# Mutating an antibody Fv against a Burkholderiaceae copper chaperone

The target was a copper chaperone from Burkholderiaceae, or possibly one domain of it. Its site comprised an acidic helix with exposed hydrophobic side chains, a neighboring strand and nearby loops.

Target sequence: MKFQVKNMMSGDASQVIAQAIGTVDPDAKVNVNESTRDVTVDSWLLAEEFLIAFEEAGYDVRITEG

Starting Fv: VH: EVQLVESGGGLVQPGGSLRLSCAASGFTSSLDPIHWVRQAPGKGLEWVASIRPSTGKTSYADSVKGRFTISADTSKNTAYLQMNSLRAEDTAVYYCARQLYFIEDGELKATGLAYWGQGTLVTVSS VL: DIQMTQSPSSLSASVGDRVTITCRASQSINNYLAWYQQKPGKAPKLLIYSASTLQSGVPSRFSGSRSGTDFTLTISSLQPEDFATYYCQQQYYLGGPLTFGQGTKVEIK

Co-folded model of the target and the binder:
Amino acid sequence: MKFQVKNMMSGDASQVIAQAIGTVDPDAKVNVNESTRDVTVDSWLLAEEFLIAFEEAGYDVRITEG
Amino acid sequence: EVQLVESGGGLVQPGGSLRLSCAASGFTSSLDPIHWVRQAPGKGLEWVASIRPSTGKTSYADSVKGRFTISADTSKNTAYLQMNSLRAEDTAVYYCARQLYFIEDGELKATGLAYWGQGTLVTVSS
Amino acid sequence: DIQMTQSPSSLSASVGDRVTITCRASQSINNYLAWYQQKPGKAPKLLIYSASTLQSGVPSRFSGSRSGTDFTLTISSLQPEDFATYYCQQQYYLGGPLTFGQGTKVEIK
Repeated sequence: MKFQVKNMMSGDASQVIAQAIGTVDPDAKVNVNESTRDVTVDSWLLAEEFLIAFEEAGYDVRITEG
Repeated sequence: EVQLVESGGGLVQPGGSLRLSCAASGFTSSLDPIHWVRQAPGKGLEWVASIRPSTGKTSYADSVKGRFTISADTSKNTAYLQMNSLRAEDTAVYYCARQLYFIEDGELKATGLAYWGQGTLVTVSS
Repeated sequence: DIQMTQSPSSLSASVGDRVTITCRASQSINNYLAWYQQKPGKAPKLLIYSASTLQSGVPSRFSGSRSGTDFTLTISSLQPEDFATYYCQQQYYLGGPLTFGQGTKVEIK
């Protein structure tokens, strides 16, 4: 699944986002591309299940691939 | 229909403490945040604190950090604002408000503060 | 910090007038702006959220618009029950902070 980050990414964004995803699925694999603001998540859960975790980490995202 | 009722306001001396309650009735979701908003006499609205009951995630205005604690008891449909080290500038009507979250076009979105209680007055005075 | 500058601070108008109230954000907030009405001794009432979406039960004479960081609340034909104070409120980050404008008091002329 893929997300586009709509707001500013901080210098620690990869770590913060990976931690947030881990609170929903500890086994998820996360890739953050800070230059494109793309986040790829490999998980058996639905993309919508991560939206609260992004919001609580301070990131406003859109699901670009379910 | 959601209804919100605040309680626990009153007169307190500087340095004192009060605990406000916000009881909800009707349909509510633990995903929807609860906010405290205050209004000093003759002044505008000021956001104080928020909580998402399902996760316990909180946030606070700088003016109250370290002094106020928001909490929620989902089994009672009630949120609380513990106010410590009260100051004269904390004198206000305190409202609780509920915001509804929804998903639209792959994004998490929210209404504004759709439901408000009647408010409870806190007076901090010697 | 995102600051909301609301103008005017007060205005006088007659029933039937078109009333316009403006809020300016100190940075881009997309469309994450709400408008509230408050009458003396009452809690605020949500009028508009997402800049232009009318809350259920709010009369259609109320409308909201956005141009960049400038947001406008319009009352197309002022009614006697519309004399109140109006607030804009930003929530660019869903987790907060929330920031209100300082308010606009609409008074009878």

All structures and binding outcomes here came from computation, not experiment. Numbering is sequential along each chain.

## Round 1: heavy-chain Ile103Glu, light-chain Tyr32Lys

Heavy-chain Ile103, in CDR-H3, packed against target Glu48 and Leu51, while light-chain Tyr32, in CDR-L1, hydrogen-bonded to target Asp60. Predicted affinity fell sharply, and the complex could not be modelled reliably. A carboxylate beside Glu48 may have been repelled, though losing the tyrosine could also have been responsible.

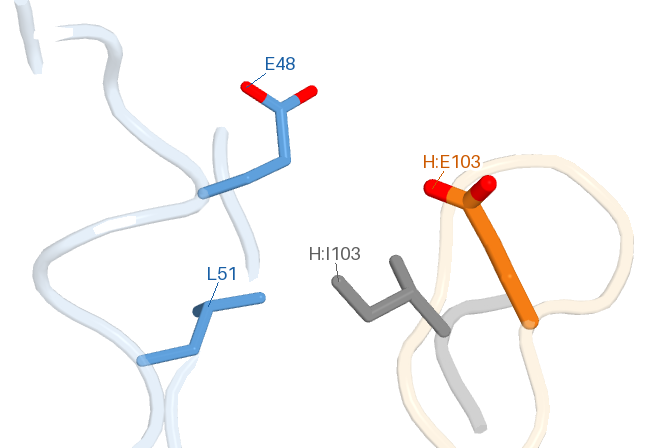
Heavy-chain Ile103Glu overlaid on the earlier pose near target Glu48 and Leu51, with the old side chain gray, the new one orange and target residues blue. Each close-up shows one of several predicted models, with close polar atoms joined by dashes; the text goes by what most predictions agree on, which may be fewer bonds.

## Round 2: light-chain Gly95Ser

This CDR-L3 glycine hydrogen-bonded through its backbone to target Glu55. Predicted binding was essentially unchanged, and the mutation was not kept. Serine only grazed Glu55, and heavy-chain Glu107 lost its salt bridge to target Arg62, suggesting that neither interaction was essential.

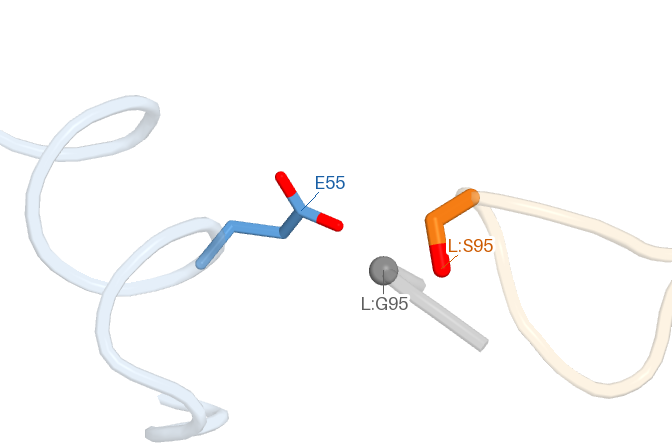
Light-chain Gly95Ser beside target Glu55.

## Round 3: heavy-chain Arg52Asn

Arg52, in CDR-H2, lay against target Ile52 and formed salt bridges with Glu55 and Glu56. The variant was predicted to bind far more weakly and had no trustworthy pose. Short, neutral asparagine presumably could replace neither arginine's reach over the isoleucine nor its charge against the glutamates.

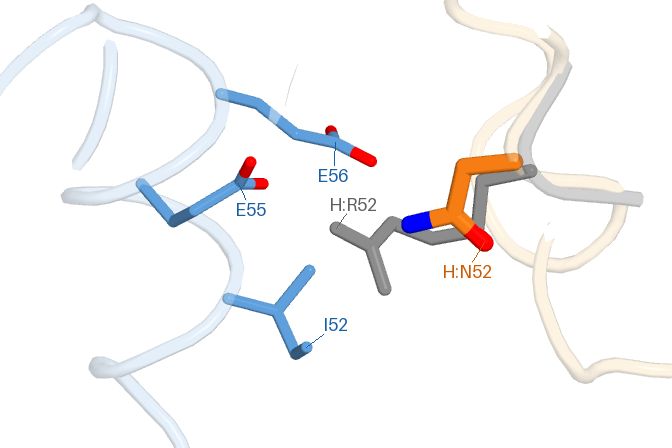
Heavy-chain Arg52Asn overlaid on the earlier pose, with target Ile52, Glu55 and Glu56.

## Round 4: heavy-chain Leu108Phe, light-chain Tyr32Val

Heavy-chain Leu108, in CDR-H3, nestled against target Leu51, Ile52 and Glu55, and light-chain Tyr32 supplied the hydrogen bond to target Asp60. The pair was computed to be strongly unfavorable, leaving the binding mode uncertain. Phenylalanine may have crowded the helix, and valine has no hydroxyl to offer Asp60.

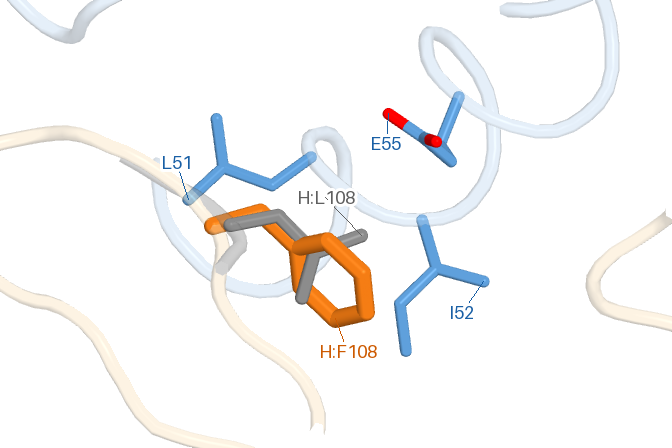
Heavy-chain Leu108Phe with target Leu51, Ile52 and Glu55.

## Round 5: heavy-chain Thr55Val and Gly106Pro, light-chain Leu94Val

Heavy-chain Thr55 (CDR-H2) touched and hydrogen-bonded to target Glu56, and Gly106 (CDR-H3) made a backbone-to-backbone hydrogen bond with target Ile63. Light-chain Leu94 (CDR-L3) rested on target Glu55. Predicted binding was greatly reduced, with no dependable pose. Valine lacks threonine's hydroxyl, and proline restricts the backbone and removes its NH, so several explanations were possible.

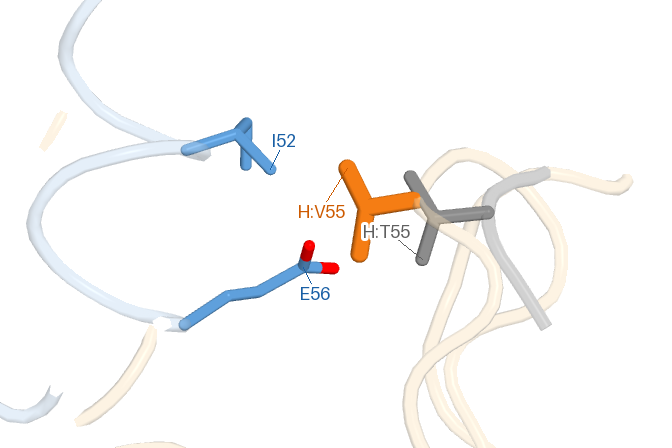
Heavy-chain Thr55Val overlaid on the earlier pose, near target Ile52 and Glu56.

## Round 6: heavy-chain Ile103Met and Leu108Ile

Ile103 contacted target Glu48 and Leu51, and Leu108 covered Leu51, Ile52 and Glu55. Predicted affinity fell steeply, and no clear binding mode emerged. Both replacements were hydrophobic and similar in size to the originals, hinting that shape mattered at one or both positions.

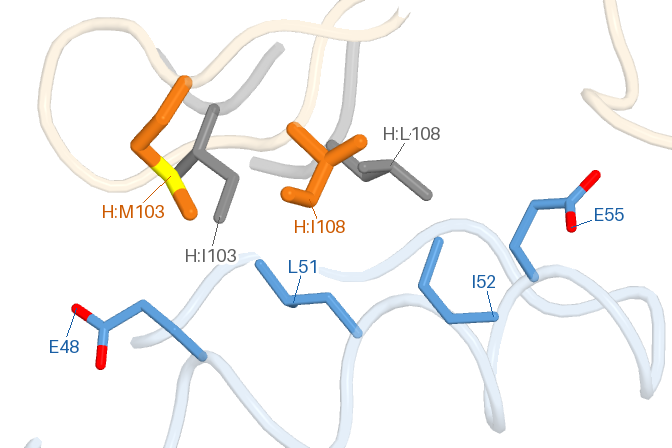
Heavy-chain Ile103Met and Leu108Ile overlaid on the earlier pose, with target Glu48, Leu51, Ile52 and Glu55.

## Round 7: heavy-chain Ile103Trp and Leu108Phe

The same aliphatic pair, which met the target helix around Leu51, became aromatic. This variant was predicted to bind much more weakly and could not be placed with confidence. The rings may have been too bulky for a helix surface offering little depth.

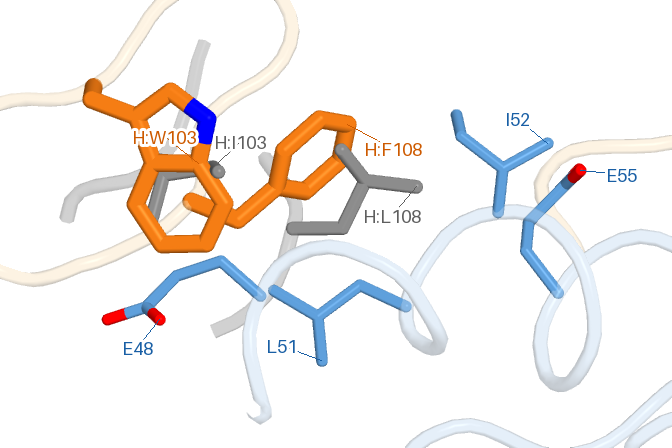
Heavy-chain Ile103Trp and Leu108Phe overlaid on the earlier pose, with target Glu48, Leu51, Ile52 and Glu55.

## Round 8: heavy-chain Asp105Asn and Leu108Glu

Asp105, in CDR-H3, only brushed target Arg62, whereas Leu108 sat on Leu51, Ile52 and Glu55. The combination was computed to be highly unfavorable, and its pose was unresolved. Glu108 was the likelier cause, since it would put negative charge against hydrophobic residues and next to Glu55.

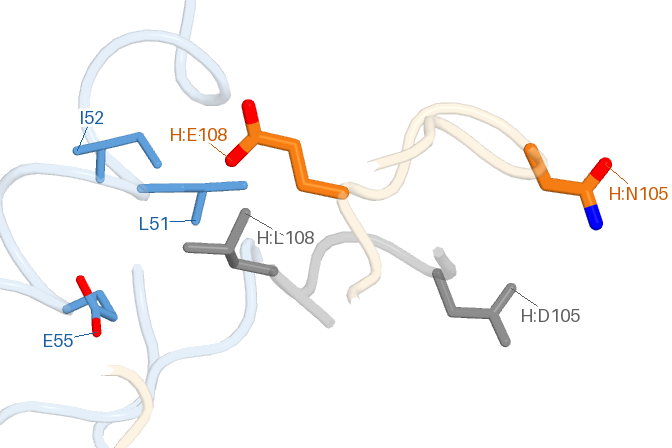
Heavy-chain Asp105Asn and Leu108Glu overlaid on the earlier pose, with target Leu51, Ile52 and Glu55.

## Round 9: heavy-chain Lys57Asn and Leu108Gly, light-chain Leu94Gln

Heavy-chain Lys57 (CDR-H2) leaned on target Glu56, Leu108 covered the helix's hydrophobic patch, and light-chain Leu94 touched target Glu55. Predicted binding was severely reduced, without a reliable model of the complex. Glycine would leave the patch uncovered, although the other mutations may have contributed.

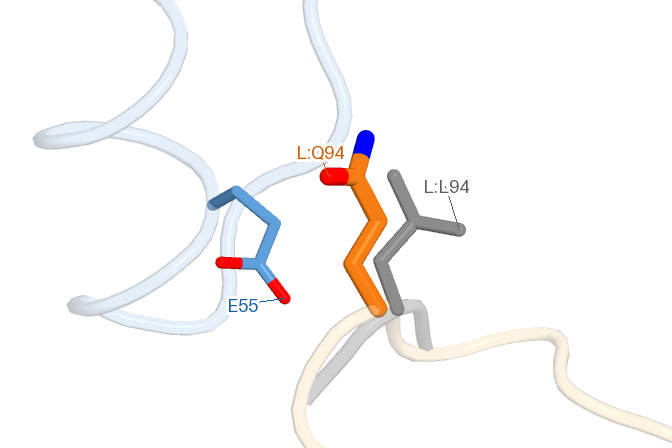
Light-chain Leu94Gln overlaid on the earlier pose, beside target Glu55.

## Round 10: heavy-chain Gly112Pro, light-chain Pro97Lys

Neither heavy-chain Gly112 (CDR-H3) nor light-chain Pro97 (CDR-L3) touched the target consistently. Predicted affinity fell a long way, and the pose became uncertain. Contacts did not explain this; adding one proline and removing another may have reshaped the loops.

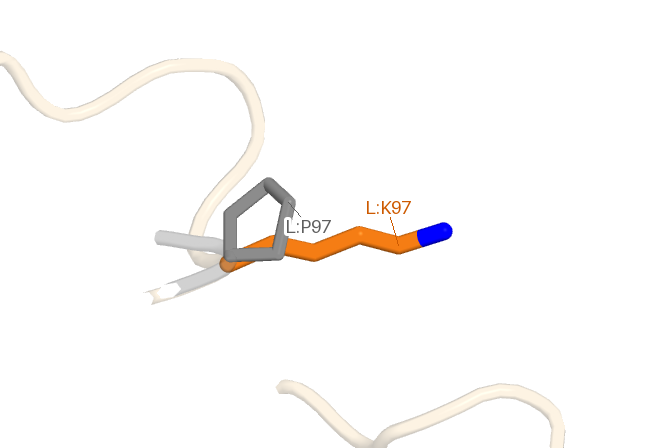
Light-chain Pro97Lys overlaid on the earlier pose, with no target residue close enough to draw.

## Round 11: heavy-chain Glu107Asn

Glu107, in CDR-H3, packed against and formed salt bridges with target Lys6 and Arg62, while lying near the like-charged Asp60. The variant was predicted to bind more weakly, and its placement was unreliable. Asparagine was perhaps too short to lie along those long basic side chains, and it had no charge to compensate.

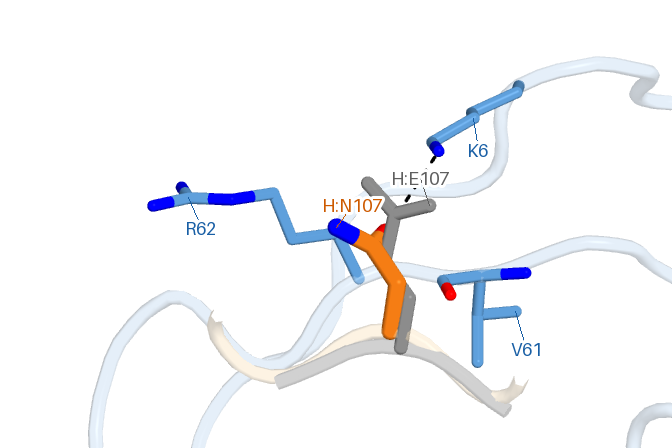
Heavy-chain Glu107Asn with target Lys6, Val61 and Arg62.

## Round 12: heavy-chain Lys57Arg and Ile103Trp, light-chain Tyr93Asn

Heavy-chain Lys57 contacted target Glu56, and Ile103 contacted Glu48 and Leu51. Light-chain Tyr93, in CDR-L3, skimmed target Asn7. The set was computed to be very unfavorable and gave no convincing pose. Tryptophan's bulk was a plausible cause, as in round 7, but it was not tested alone.

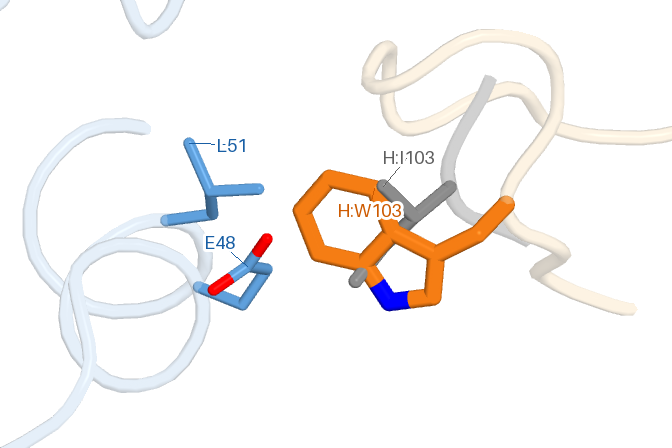
Heavy-chain Ile103Trp overlaid on the earlier pose, near target Glu48 and Leu51.

## Round 13: heavy-chain Lys57Tyr, light-chain Leu94Lys

In the starting Fv, still the best design so far, heavy-chain Lys57 rested on target Glu56 and light-chain Leu94 on target Glu55. Predicted binding was improved, and both mutations were carried forward. Tyr57 maintained the packing on Glu56, while Lys94 kept touching Glu55 and added a salt bridge to target Asp60. That charge pairing may have helped, as might the tyrosine's broad ring; their effects were not separated.

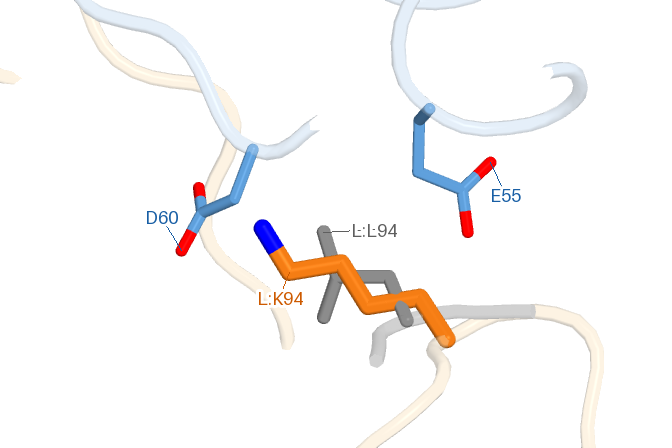
Light-chain Leu94Lys with target Glu55 and Asp60.

## Round 14: heavy-chain Gly106Tyr and Glu107Met

Gly106 bonded to the backbone of target Ile63, and Glu107 paired with target Lys6 and Arg62. Predicted binding was about unchanged from the round 13 design, which was retained.

Tyr106 preserved the backbone bond and added packing on Ile63. Met107 lay against Arg62, without salt bridges. Light-chain Lys94 also lost its bridge to Asp60, and light-chain Gly95 its bond to Glu55. New packing may have offset these losses, so a charge at position 107 did not appear indispensable.

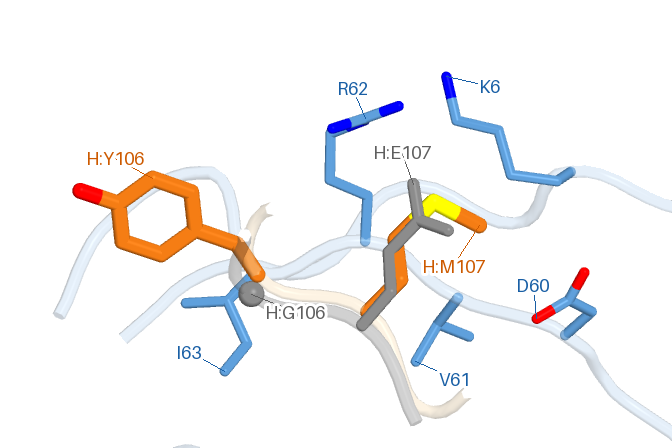
Heavy-chain Gly106Tyr and Glu107Met with target Lys6, Asp60, Val61, Arg62 and Ile63.

## Round 15: heavy-chain Pro33Lys

Pro33, in CDR-H1, had no persistent contact with the target. Predicted affinity rose, making this the best design so far. Lys33 formed a salt bridge with target Glu55, the probable source of the gain, since it brought more positive charge to the acidic helix. The gain came despite losing the bridge from heavy-chain Glu107 to Arg62 and the bond from light-chain Gly95 to Glu55.

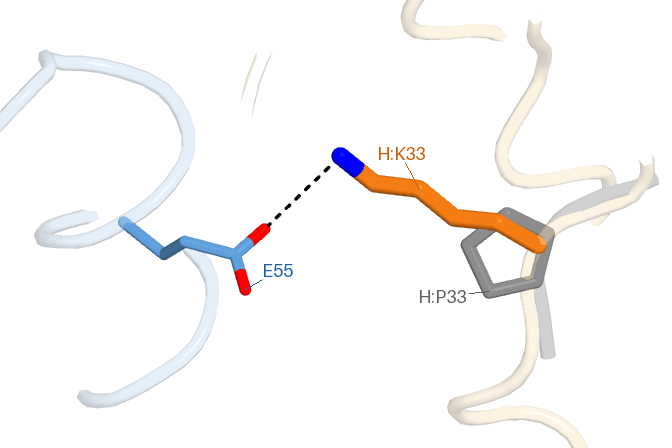
Heavy-chain Pro33Lys beside target Glu55.

## Round 16: heavy-chain Arg52Tyr, Tyr57His and Gly106Ile

Arg52 engaged target Ile52, Glu55 and Glu56, Tyr57 lay on Glu56, and Gly106 bonded to the Ile63 backbone. Compared with the round 15 design, predicted binding was drastically reduced, and no pose was credible. Losing the arginine was a likely contributor given round 3, and β-branched isoleucine may also have strained CDR-H3.

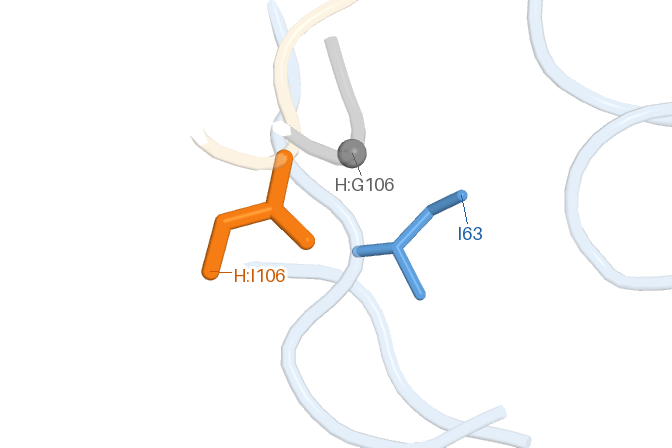
Heavy-chain Gly106Ile beside target Ile63.

## Round 17: heavy-chain Arg52Ala and Tyr57Glu

Both residues contacted target Glu56, with Arg52 also reaching Ile52 and Glu55. The variant was predicted to bind far more weakly, and its orientation was left in doubt. Removing a positive charge and adding a negative one probably set CDR-H2 against the helix's glutamates.

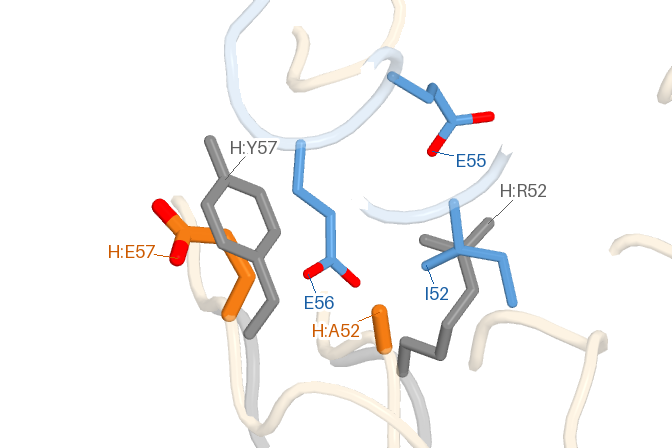
Heavy-chain Arg52Ala and Tyr57Glu overlaid on the earlier pose, with target Ile52, Glu55 and Glu56.

## Round 18: heavy-chain Tyr101His, light-chain Tyr93Asn and Lys94Leu

Heavy-chain Tyr101 (CDR-H3) hydrogen-bonded to target Glu55. Light-chain Tyr93 had no lasting contact at this stage, and Lys94 touched target Glu55 and bridged to Asp60. The combination was computed to be favorable, and all three mutations were kept.

His101 scarcely reached Glu55, but Asn93 packed on target Met9. The restored Leu94 lay across Glu55, Gly58, Tyr59 and Asp60 and made a backbone-to-backbone hydrogen bond with Gly58. Light-chain Asn30 gained a hydrogen bond to the target Lys6 backbone, and Tyr32 gained packing on Asn7. Meanwhile, heavy-chain Ile103 left Glu48, and Glu107 came near the like-charged Asp60.

Leucine had touched much less at the start, so the light chain apparently settled closer to the target loops. No single mutation could be credited.

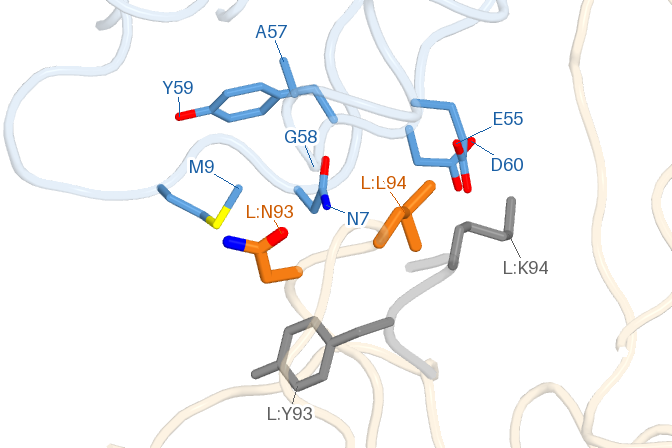
Light-chain Tyr93Asn and Lys94Leu with target Asn7, Met9, Glu55, Gly58, Tyr59 and Asp60.

## The resulting design

The round 18 design was the best overall, with a confidently modelled interface, and was predicted to bind far more tightly than the start. It carried heavy-chain Pro33Lys, Lys57Tyr and Tyr101His, plus light-chain Tyr93Asn.

Final Fv: VH: EVQLVESGGGLVQPGGSLRLSCAASGFTSSLDKIHWVRQAPGKGLEWVASIRPSTGYTSYADSVKGRFTISADTSKNTAYLQMNSLRAEDTAVYYCARQLHFIEDGELKATGLAYWGQGTLVTVSS VL: DIQMTQSPSSLSASVGDRVTITCRASQSINNYLAWYQQKPGKAPKLLIYSASTLQSGVPSRFSGSRSGTDFTLTISSLQPEDFATYYCQQQYNLGGPLTFGQGTKVEIK

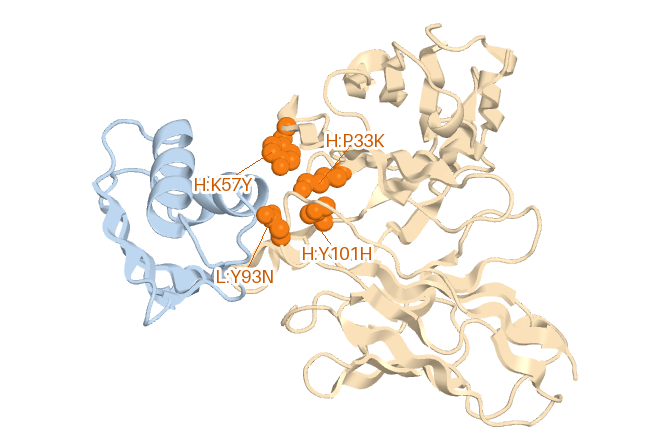
The final complex, with the target pale blue, the binder pale orange and side chains that differ from the start as orange spheres.

## What this target wants from a binder

The predictions favored positive charge facing target Glu55 and Glu56. Heavy-chain Arg52 and Lys33 had the clearest support, each from a single mutation. Heavy-chain Thr55 and Tyr57 added packing and hydrogen bonds at Glu56, with the tyrosine bonding to its backbone in the final model.

Around target Leu51 and Ile52, the predictions favored aliphatic side chains: heavy-chain Ile103 and Leu108, joined by Leu31. Every variant altering position 103 or 108 had much lower predicted affinity, though each carried multiple mutations.

At the strand, heavy-chain position 106 supplied a backbone bond to target Ile63 with either glycine or tyrosine. Position 107 seemed to suit a long side chain, with glutamate pairing with target Lys6. At the target loops, the best model used neutral light-chain residues: Asn30 at Lys6, Tyr32 at Asn7 and Asp60, Tyr92 and Asn93 around Met9, and Leu94 along Gly58 to Asp60.

The predictions argued against replacing heavy-chain Arg52 or shortening Glu107 to asparagine. More tentatively, they disfavored acidic residues facing the helix, aromatic bulk over its hydrophobic patch, replacing light-chain Tyr32, and adding or removing prolines in the CDR3 loops.